Side-chain changes in a nanobody designed against an NlpC/P60 domain-containing protein

The target is an NlpC/P60 domain-containing protein from Aureispira.

Target sequence: MQKSTVNLFVLLISSLLFFNSCQTTRSTSTSTKYKKVSAETALRQGLIKDAEKYKGIKYKYAGKDPKGFDCSGFTYYVCSKHDIKLSGNSGSQSKQGTEVPISKVKPGDLLFFGRNGRAGKIQHVGIVYKNTSEGLYMIHSSSKRGIVIDNVTSSKYWKPRLLFAKTVLDLKGKS

Starting nanobody binder, numbered sequentially along the chain: EVQLVESGGGLVQAGGSLRLSCVASGITNFGGTMAWYRQPPGNERDWVATINEFGTDYADSVKGRFTVSRDNAKNTLYLQMNSLEPEDTATYYCWDFARSIWGQGTLVTVSS

Structure prediction before any mutation:
Amino acid sequence: MQKSTVNLFVLLISSLLFFNSCQTTRSTSTSTKYKKVSAETALRQGLIKDAEKYKGIKYKYAGKDPKGFDCSGFTYYVCSKHDIKLSGNSGSQSKQGTEVPISKVKPGDLLFFGRNGRAGKIQHVGIVYKNTSEGLYMIHSSSKRGIVIDNVTSSKYWKPRLLFAKTVLDLKGKS
Amino acid sequence: EVQLVESGGGLVQAGGSLRLSCVASGITNFGGTMAWYRQPPGNERDWVATINEFGTDYADSVKGRFTVSRDNAKNTLYLQMNSLEPEDTATYYCWDFARSIWGQGTLVTVSS
């Protein structure tokens, strides 16, 4: 709480909270130190922080809790912690939310995977972990390795299977 | 609502070229993965080519002869087909993976 330098108003009784107000925090360091974080960015960071807690949890067919996850059970569980209700399987999840161009995905967006020869078939889903010049990373439930972070753009397996991406943040608070 | 409409099909002799177009209407974001499929007479739909923001990929049977591209400003997907063979005869469809929709198709007939 910033205590304004209210030296001239410290004695005003009509401003009782003003008397109790925090002073302006002033430092000899630059005023440009602070970054403002939007509510959206904070939500995305929270989603990823929660997802990271489950690294190493084993894959379990139809699993939707920390006893074991399948791919869509993991997205379902992490998003539910943030009041975002997803369907129980990857195919249905792929129809929720709003499409985002793959180049513009942000942490917390969903990536949907399948094979080119199988139009309409969604085979896997992961959560965007980061999207930088070094690559597009996802956190997901791998059938062999459990919850892991993988680089999609350098993966000979995942890159050709990446079909599209969705933001599901617009589902927050809706049931 | 989103609709995909293919055009550019027709009759062409072997060795010839055609350029197909797929115009998307009702879309505000055209940057997702799109594909061309084809259905030869009496057969199932076969994948031909895919384009997304990472690049393109092709079925082995069309590599070097077909080129997929798109113009995001016009919401249009293209398939340039060169060195056409009778085996390329099919109805060609565009497909939008994110929306799970097909176009109505455009017929390509390659005569020997």

All structures and binding changes described here are computed predictions, not measurements.

The predicted grip of the T33E variant on the target loosens sharply. In the starting design, T33 in the binder's CDR1 rests against the target's L163 and hydrogen bonds to its backbone. With glutamate there, the model cannot place the binder reliably. A longer, charged side chain probably fits poorly so close to a leucine and the main chain.

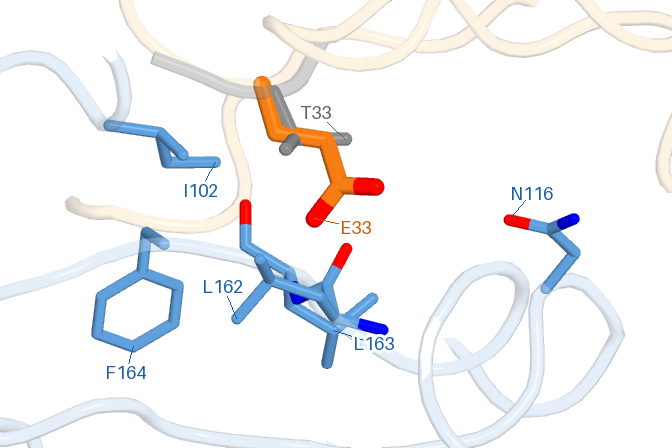
T33E overlaid on the earlier design's pose near L162, L163 and F164, with the old side chain gray, the new one orange and target residues blue. Throughout, dashed lines are the polar contacts of just the one model drawn; the discussion ignores those that don't recur across predictions.

According to the structural model, N52W greatly decreases binding to the target. The binder's N52, in CDR2, only grazes the target's L162, which might suggest room for something larger. Yet tryptophan leaves no dependable bound structure, perhaps because its rigid double ring needs more space than the site offers.

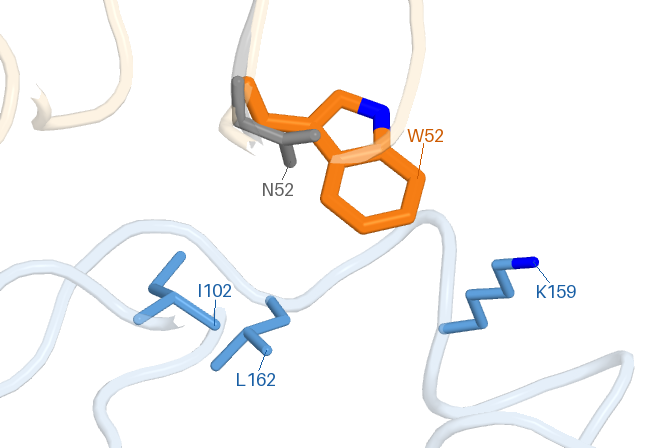
N52W overlaid on the earlier design's pose, with target residues I102, K159 and L162.

The A98S variant is likely to bind the target about as well as the running best. A98, in the binder's CDR3, lies against the target's E99 and F164. Serine, nearly as small, keeps those contacts and adds a hydrogen bond to E99. The bond brings no evident gain, possibly because it only replaces bonds to water, and alanine stays.

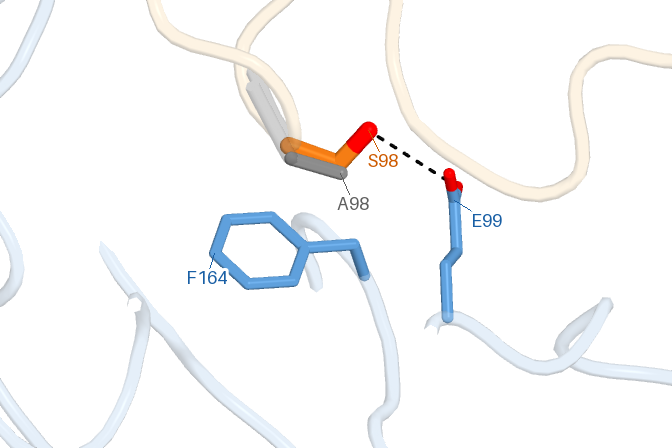
A98S with target residues E99 and F164.

The binder is altered by F97Y. Its predicted grip on the target is thereby tightened considerably, and this variant becomes the running best. The CDR3 tyrosine lies against the target's L163 and F164 just as phenylalanine does, and the differences appear elsewhere. The binder's framework residue Y37 trades a hydrogen bond to the backbone of the target's N116 for bonds to the backbone of G117 and R118, and settles against G117. The binder's E53 loses a hydrogen bond to the target's S103. The added hydroxyl may act indirectly, by changing how the binder meets the target's N116 to R118 loop.

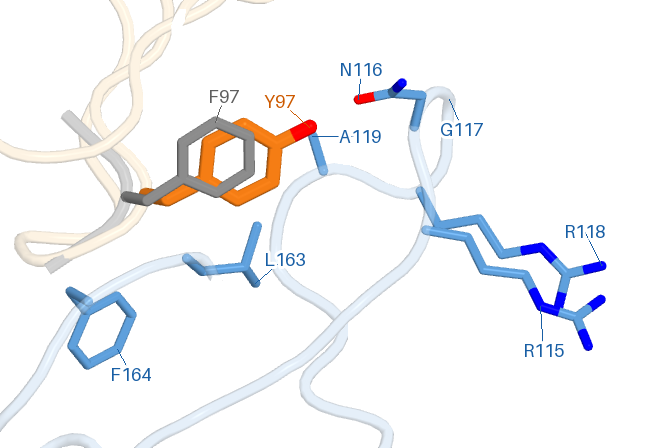
F97Y with target residues R115 to A119, L163 and F164.

The A98E change seems to hurt predicted binding badly. In the running best, the binder's A98 touches the target's F164, but the glutamate variant has no trustworthy docked position. Added length may be the trouble, and the new negative charge could also be repelled by the target's nearby E99.

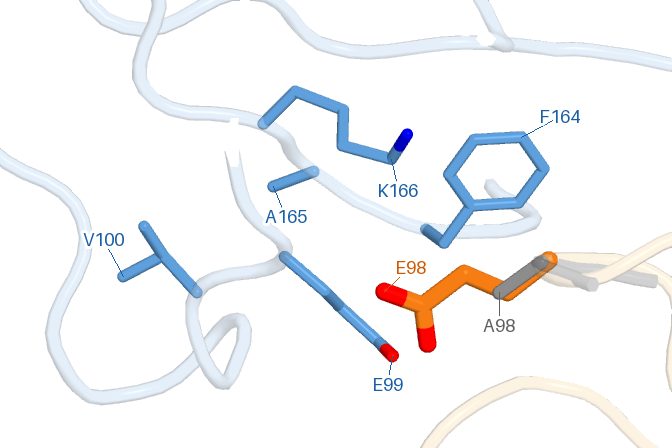
A98E overlaid on the earlier design's pose, with target residues E99, F164 and K166.

Grafting A98K onto the running best is predicted to loosen its grip on the target. Lysine keeps alanine's contact with the target's F164, reaches the target's E99 and forms a salt bridge with it. Since both charges fare worse than alanine while serine is tolerated, size looks more important than charge at this position.

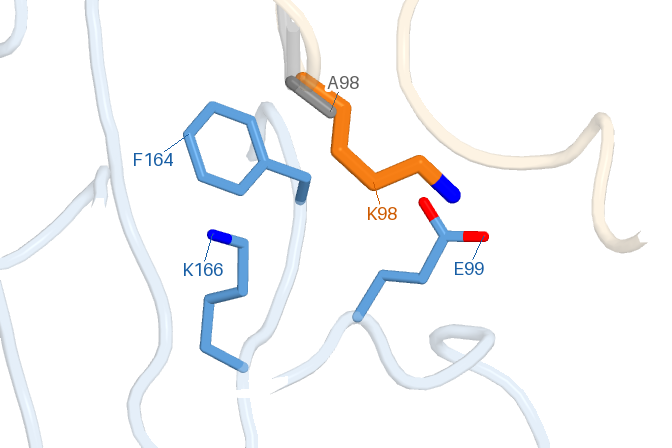
A98K with target residues E99, F164 and K166.

The modelled grip of the Y97G variant on the target weakens drastically. Glycine removes the ring that the binder lays against the target's L163 and F164, and no convincing complex emerges. The likely costs are a hydrophobic patch left uncovered and a more flexible CDR3.

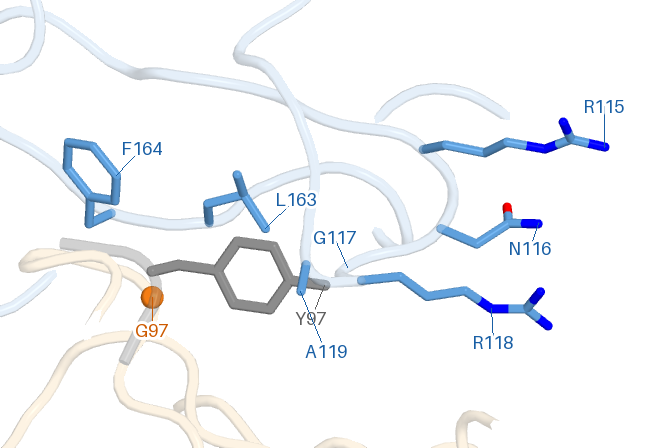
Y97G with target residues R115 to A119, L163 and F164.

In the structural model, N52G reduces binding to the target severely. The binder's N52 makes only glancing contact with the target's K159, P160 and L162, yet without its side chain the binder's placement becomes uncertain. Those light contacts do not explain so large a loss. With both tryptophan and glycine faring poorly, asparagine's particular size and polarity may matter.

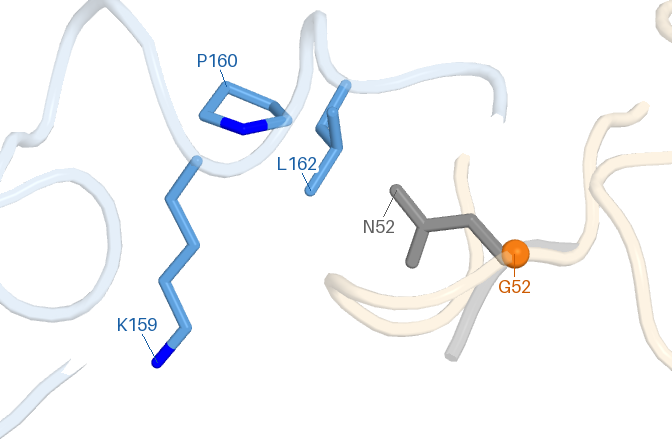
N52G overlaid on the earlier design's pose, with target residues K159, P160 and L162.

The E53P variant is likely to bind the target more avidly than the running best, and it takes over that role. In the binder's CDR2, E53 lies against the target's I102 and S103 and hydrogen bonds to the backbone of S103. Proline keeps only the contact with I102, so the gain is not a matter of more contacts. Its nonpolar ring may suit the isoleucine better than a charged group does, and its restricted backbone may hold CDR2 in a useful shape.

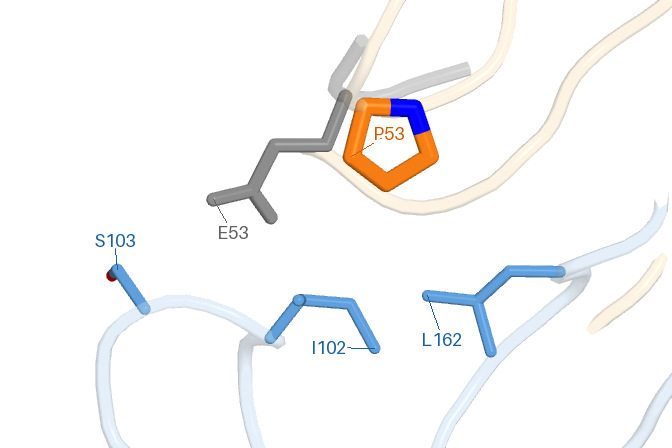
E53P with target residues I102, S103 and L162.

The binder, now carrying Y97 and P53, is altered by Y97M. Its expected grip on the target is thereby loosened a great deal. Where tyrosine covers the target's L163 and F164, methionine yields no reliable binding arrangement. It is hydrophobic but also slender and flexible, which suggests that this site needs the broad, flat face of an aromatic ring.

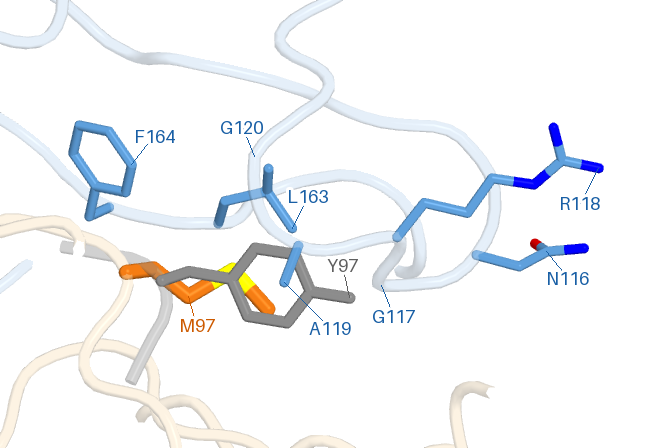
Y97M with target residues N116 to G120, L163 and F164.

The N52L change seems to harm binding in the model. In the present running best, the binder's N52 hydrogen bonds to the backbone of the target's K159, P160 and L162. Leucine is similar in size but cannot make these bonds, and it rests against the target's N116 instead. The binder's P53 gains contact with the target's L163, and its F54 with I102 and T153. However, the binder's T33 loses its bond to the target's L162 backbone, T50 its bond to N116, and Y37 its contact with G117. The new packing apparently cannot repay the lost hydrogen bonds, and a need for asparagine's amide would also fit the tryptophan and glycine results.

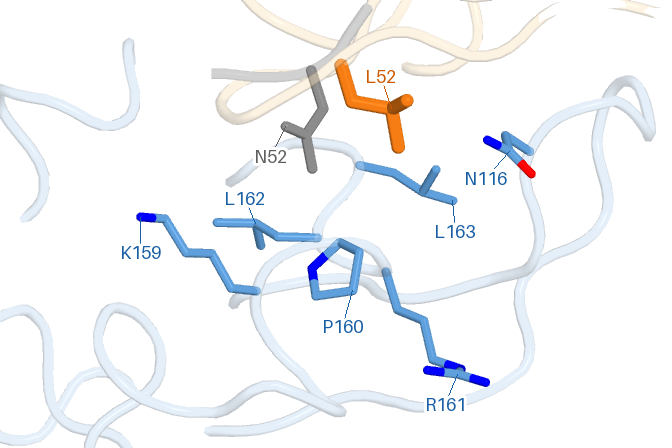
N52L with target residues N116 and K159 to L163.

Grafting A98K onto the running best, this time with P53 present, greatly loosens its predicted grip on the target. Alanine here touches the target's E99 and F164, and lysine keeps both contacts while again forming a salt bridge to E99. The contacts alone do not account for the drop. Confining a long, flexible side chain may cost more than the ion pair returns.

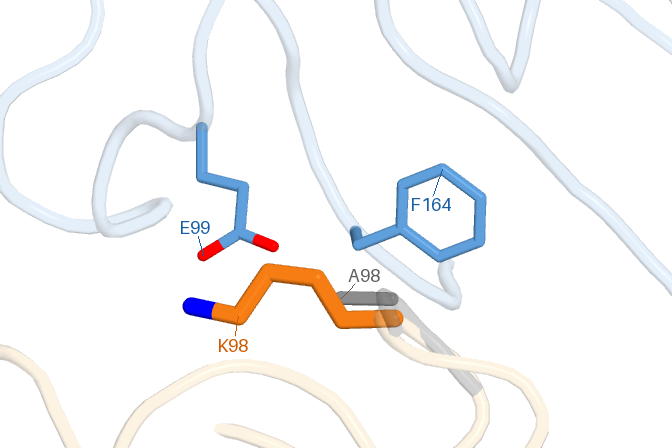
A98K with target residues E99 and F164.

The computed grip of the T33W variant on the target slackens markedly. The binder's T33 now hydrogen bonds to the backbone of the target's L162 and L163 and nestles against L163, with the two main chains also bonded at that residue. Tryptophan gives no credible bound structure. Like glutamate, it is probably too large for such a close approach, and it lacks threonine's hydroxyl.

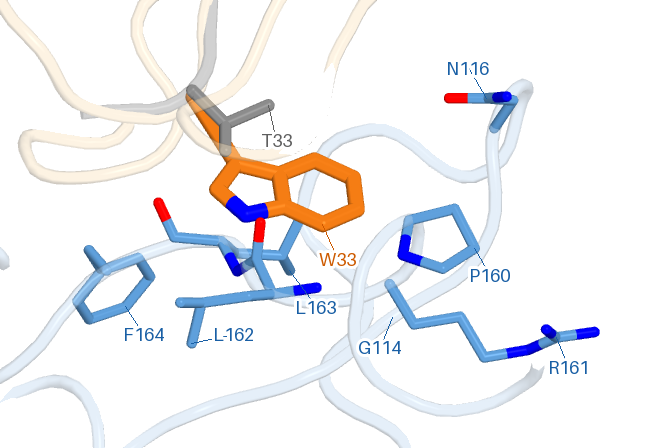
T33W overlaid on the earlier design's pose, with target residues N116 and P160 to F164.

According to the structural model, Y97W increases binding to the target, and it is carried forward in the running best. Tryptophan retains tyrosine's contacts with the target's L163 and F164 and also reaches R118, A119, G120, K121 and I122. The larger ring system appears to bridge the target's strand and its neighboring loop. This fits the results with glycine and methionine, as the position seems to reward a broad aromatic surface.

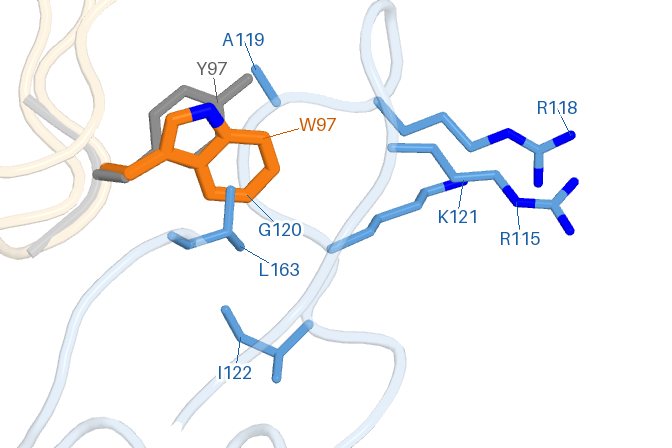
Y97W with target residues R118 to I122 and L163.

The T33W variant, now built on the W97 design, is likely to bind the target far less avidly than the running best. Threonine still bonds to the backbone of the target's L162 and L163 and sits against L163, and replacing it again leaves the model unsure where the binder belongs. The broader contact at position 97 apparently cannot make up for bulk at position 33.

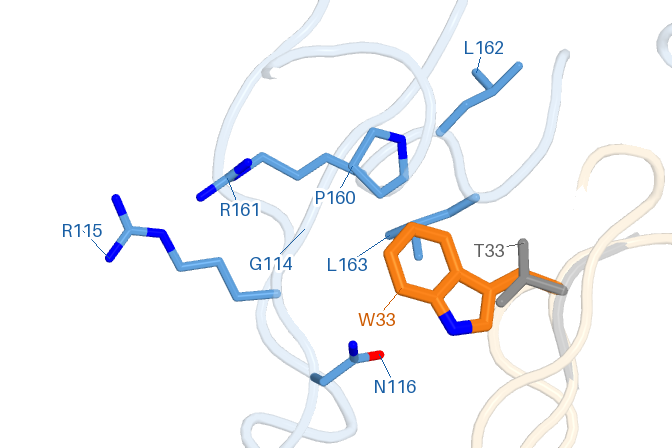
T33W overlaid on the earlier design's pose, with target residues N116 and P160 to L163.

The binder is altered by A98Y. Its predicted grip on the target is thereby much weakened. Alanine touches only the target's F164, while tyrosine also reaches E99 and K166. Elsewhere, the binder's N29 loses contact with the target's P101, its W47 loses contact with G117, and its Y37 no longer bonds to the R118 backbone. The large ring may push the binder out of its seat, in keeping with the other long side chains tried here.

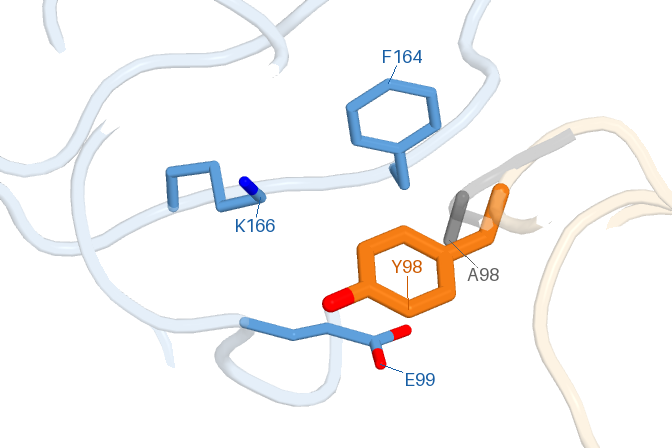
A98Y with target residues E99, F164 and K166.

The best design overall carries E53P and F97W, the latter reached through tyrosine. It is predicted to bind far better than the starting design, and its interface is modelled with confidence.

Final sequence: EVQLVESGGGLVQAGGSLRLSCVASGITNFGGTMAWYRQPPGNERDWVATINPFGTDYADSVKGRFTVSRDNAKNTLYLQMNSLEPEDTATYYCWDWARSIWGQGTLVTVSS

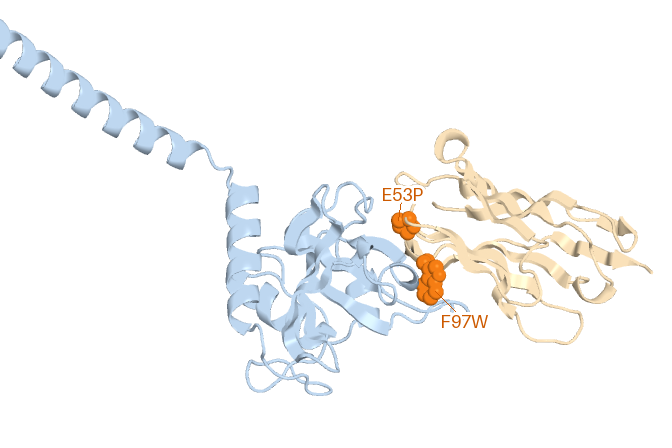
The final complex, with the target pale blue, the binder pale orange and the side chains that differ from the start shown as orange spheres.

Against this target, the predictions favor a large aromatic residue at binder position 97, with tryptophan the best of those tried, spanning the target's L163 and F164 and its R118 to I122 loop. They favor compact polar residues where the binder meets exposed main chain: threonine at 33 for the target's L162 and L163, and asparagine at 52 for K159, P160 and L162. Proline is preferred to glutamate at 53, beside the target's I102, and position 98 does best with something small, alanine or serine.

Other modelled contacts support this core, though no variant tests them directly. The binder's Y37, W47, T50, D57, W95 and W102 engage the target's N116 to G120 loop. Its F54 lies against the target's K159 and L162, its N29 touches P101, and its R99 forms a salt bridge with the target's E99.

The predictions argue against larger side chains at 33, losing the amide at 52, giving up the aromatic ring at 97, and long or bulky residues at 98, even those that add a salt bridge or extra packing.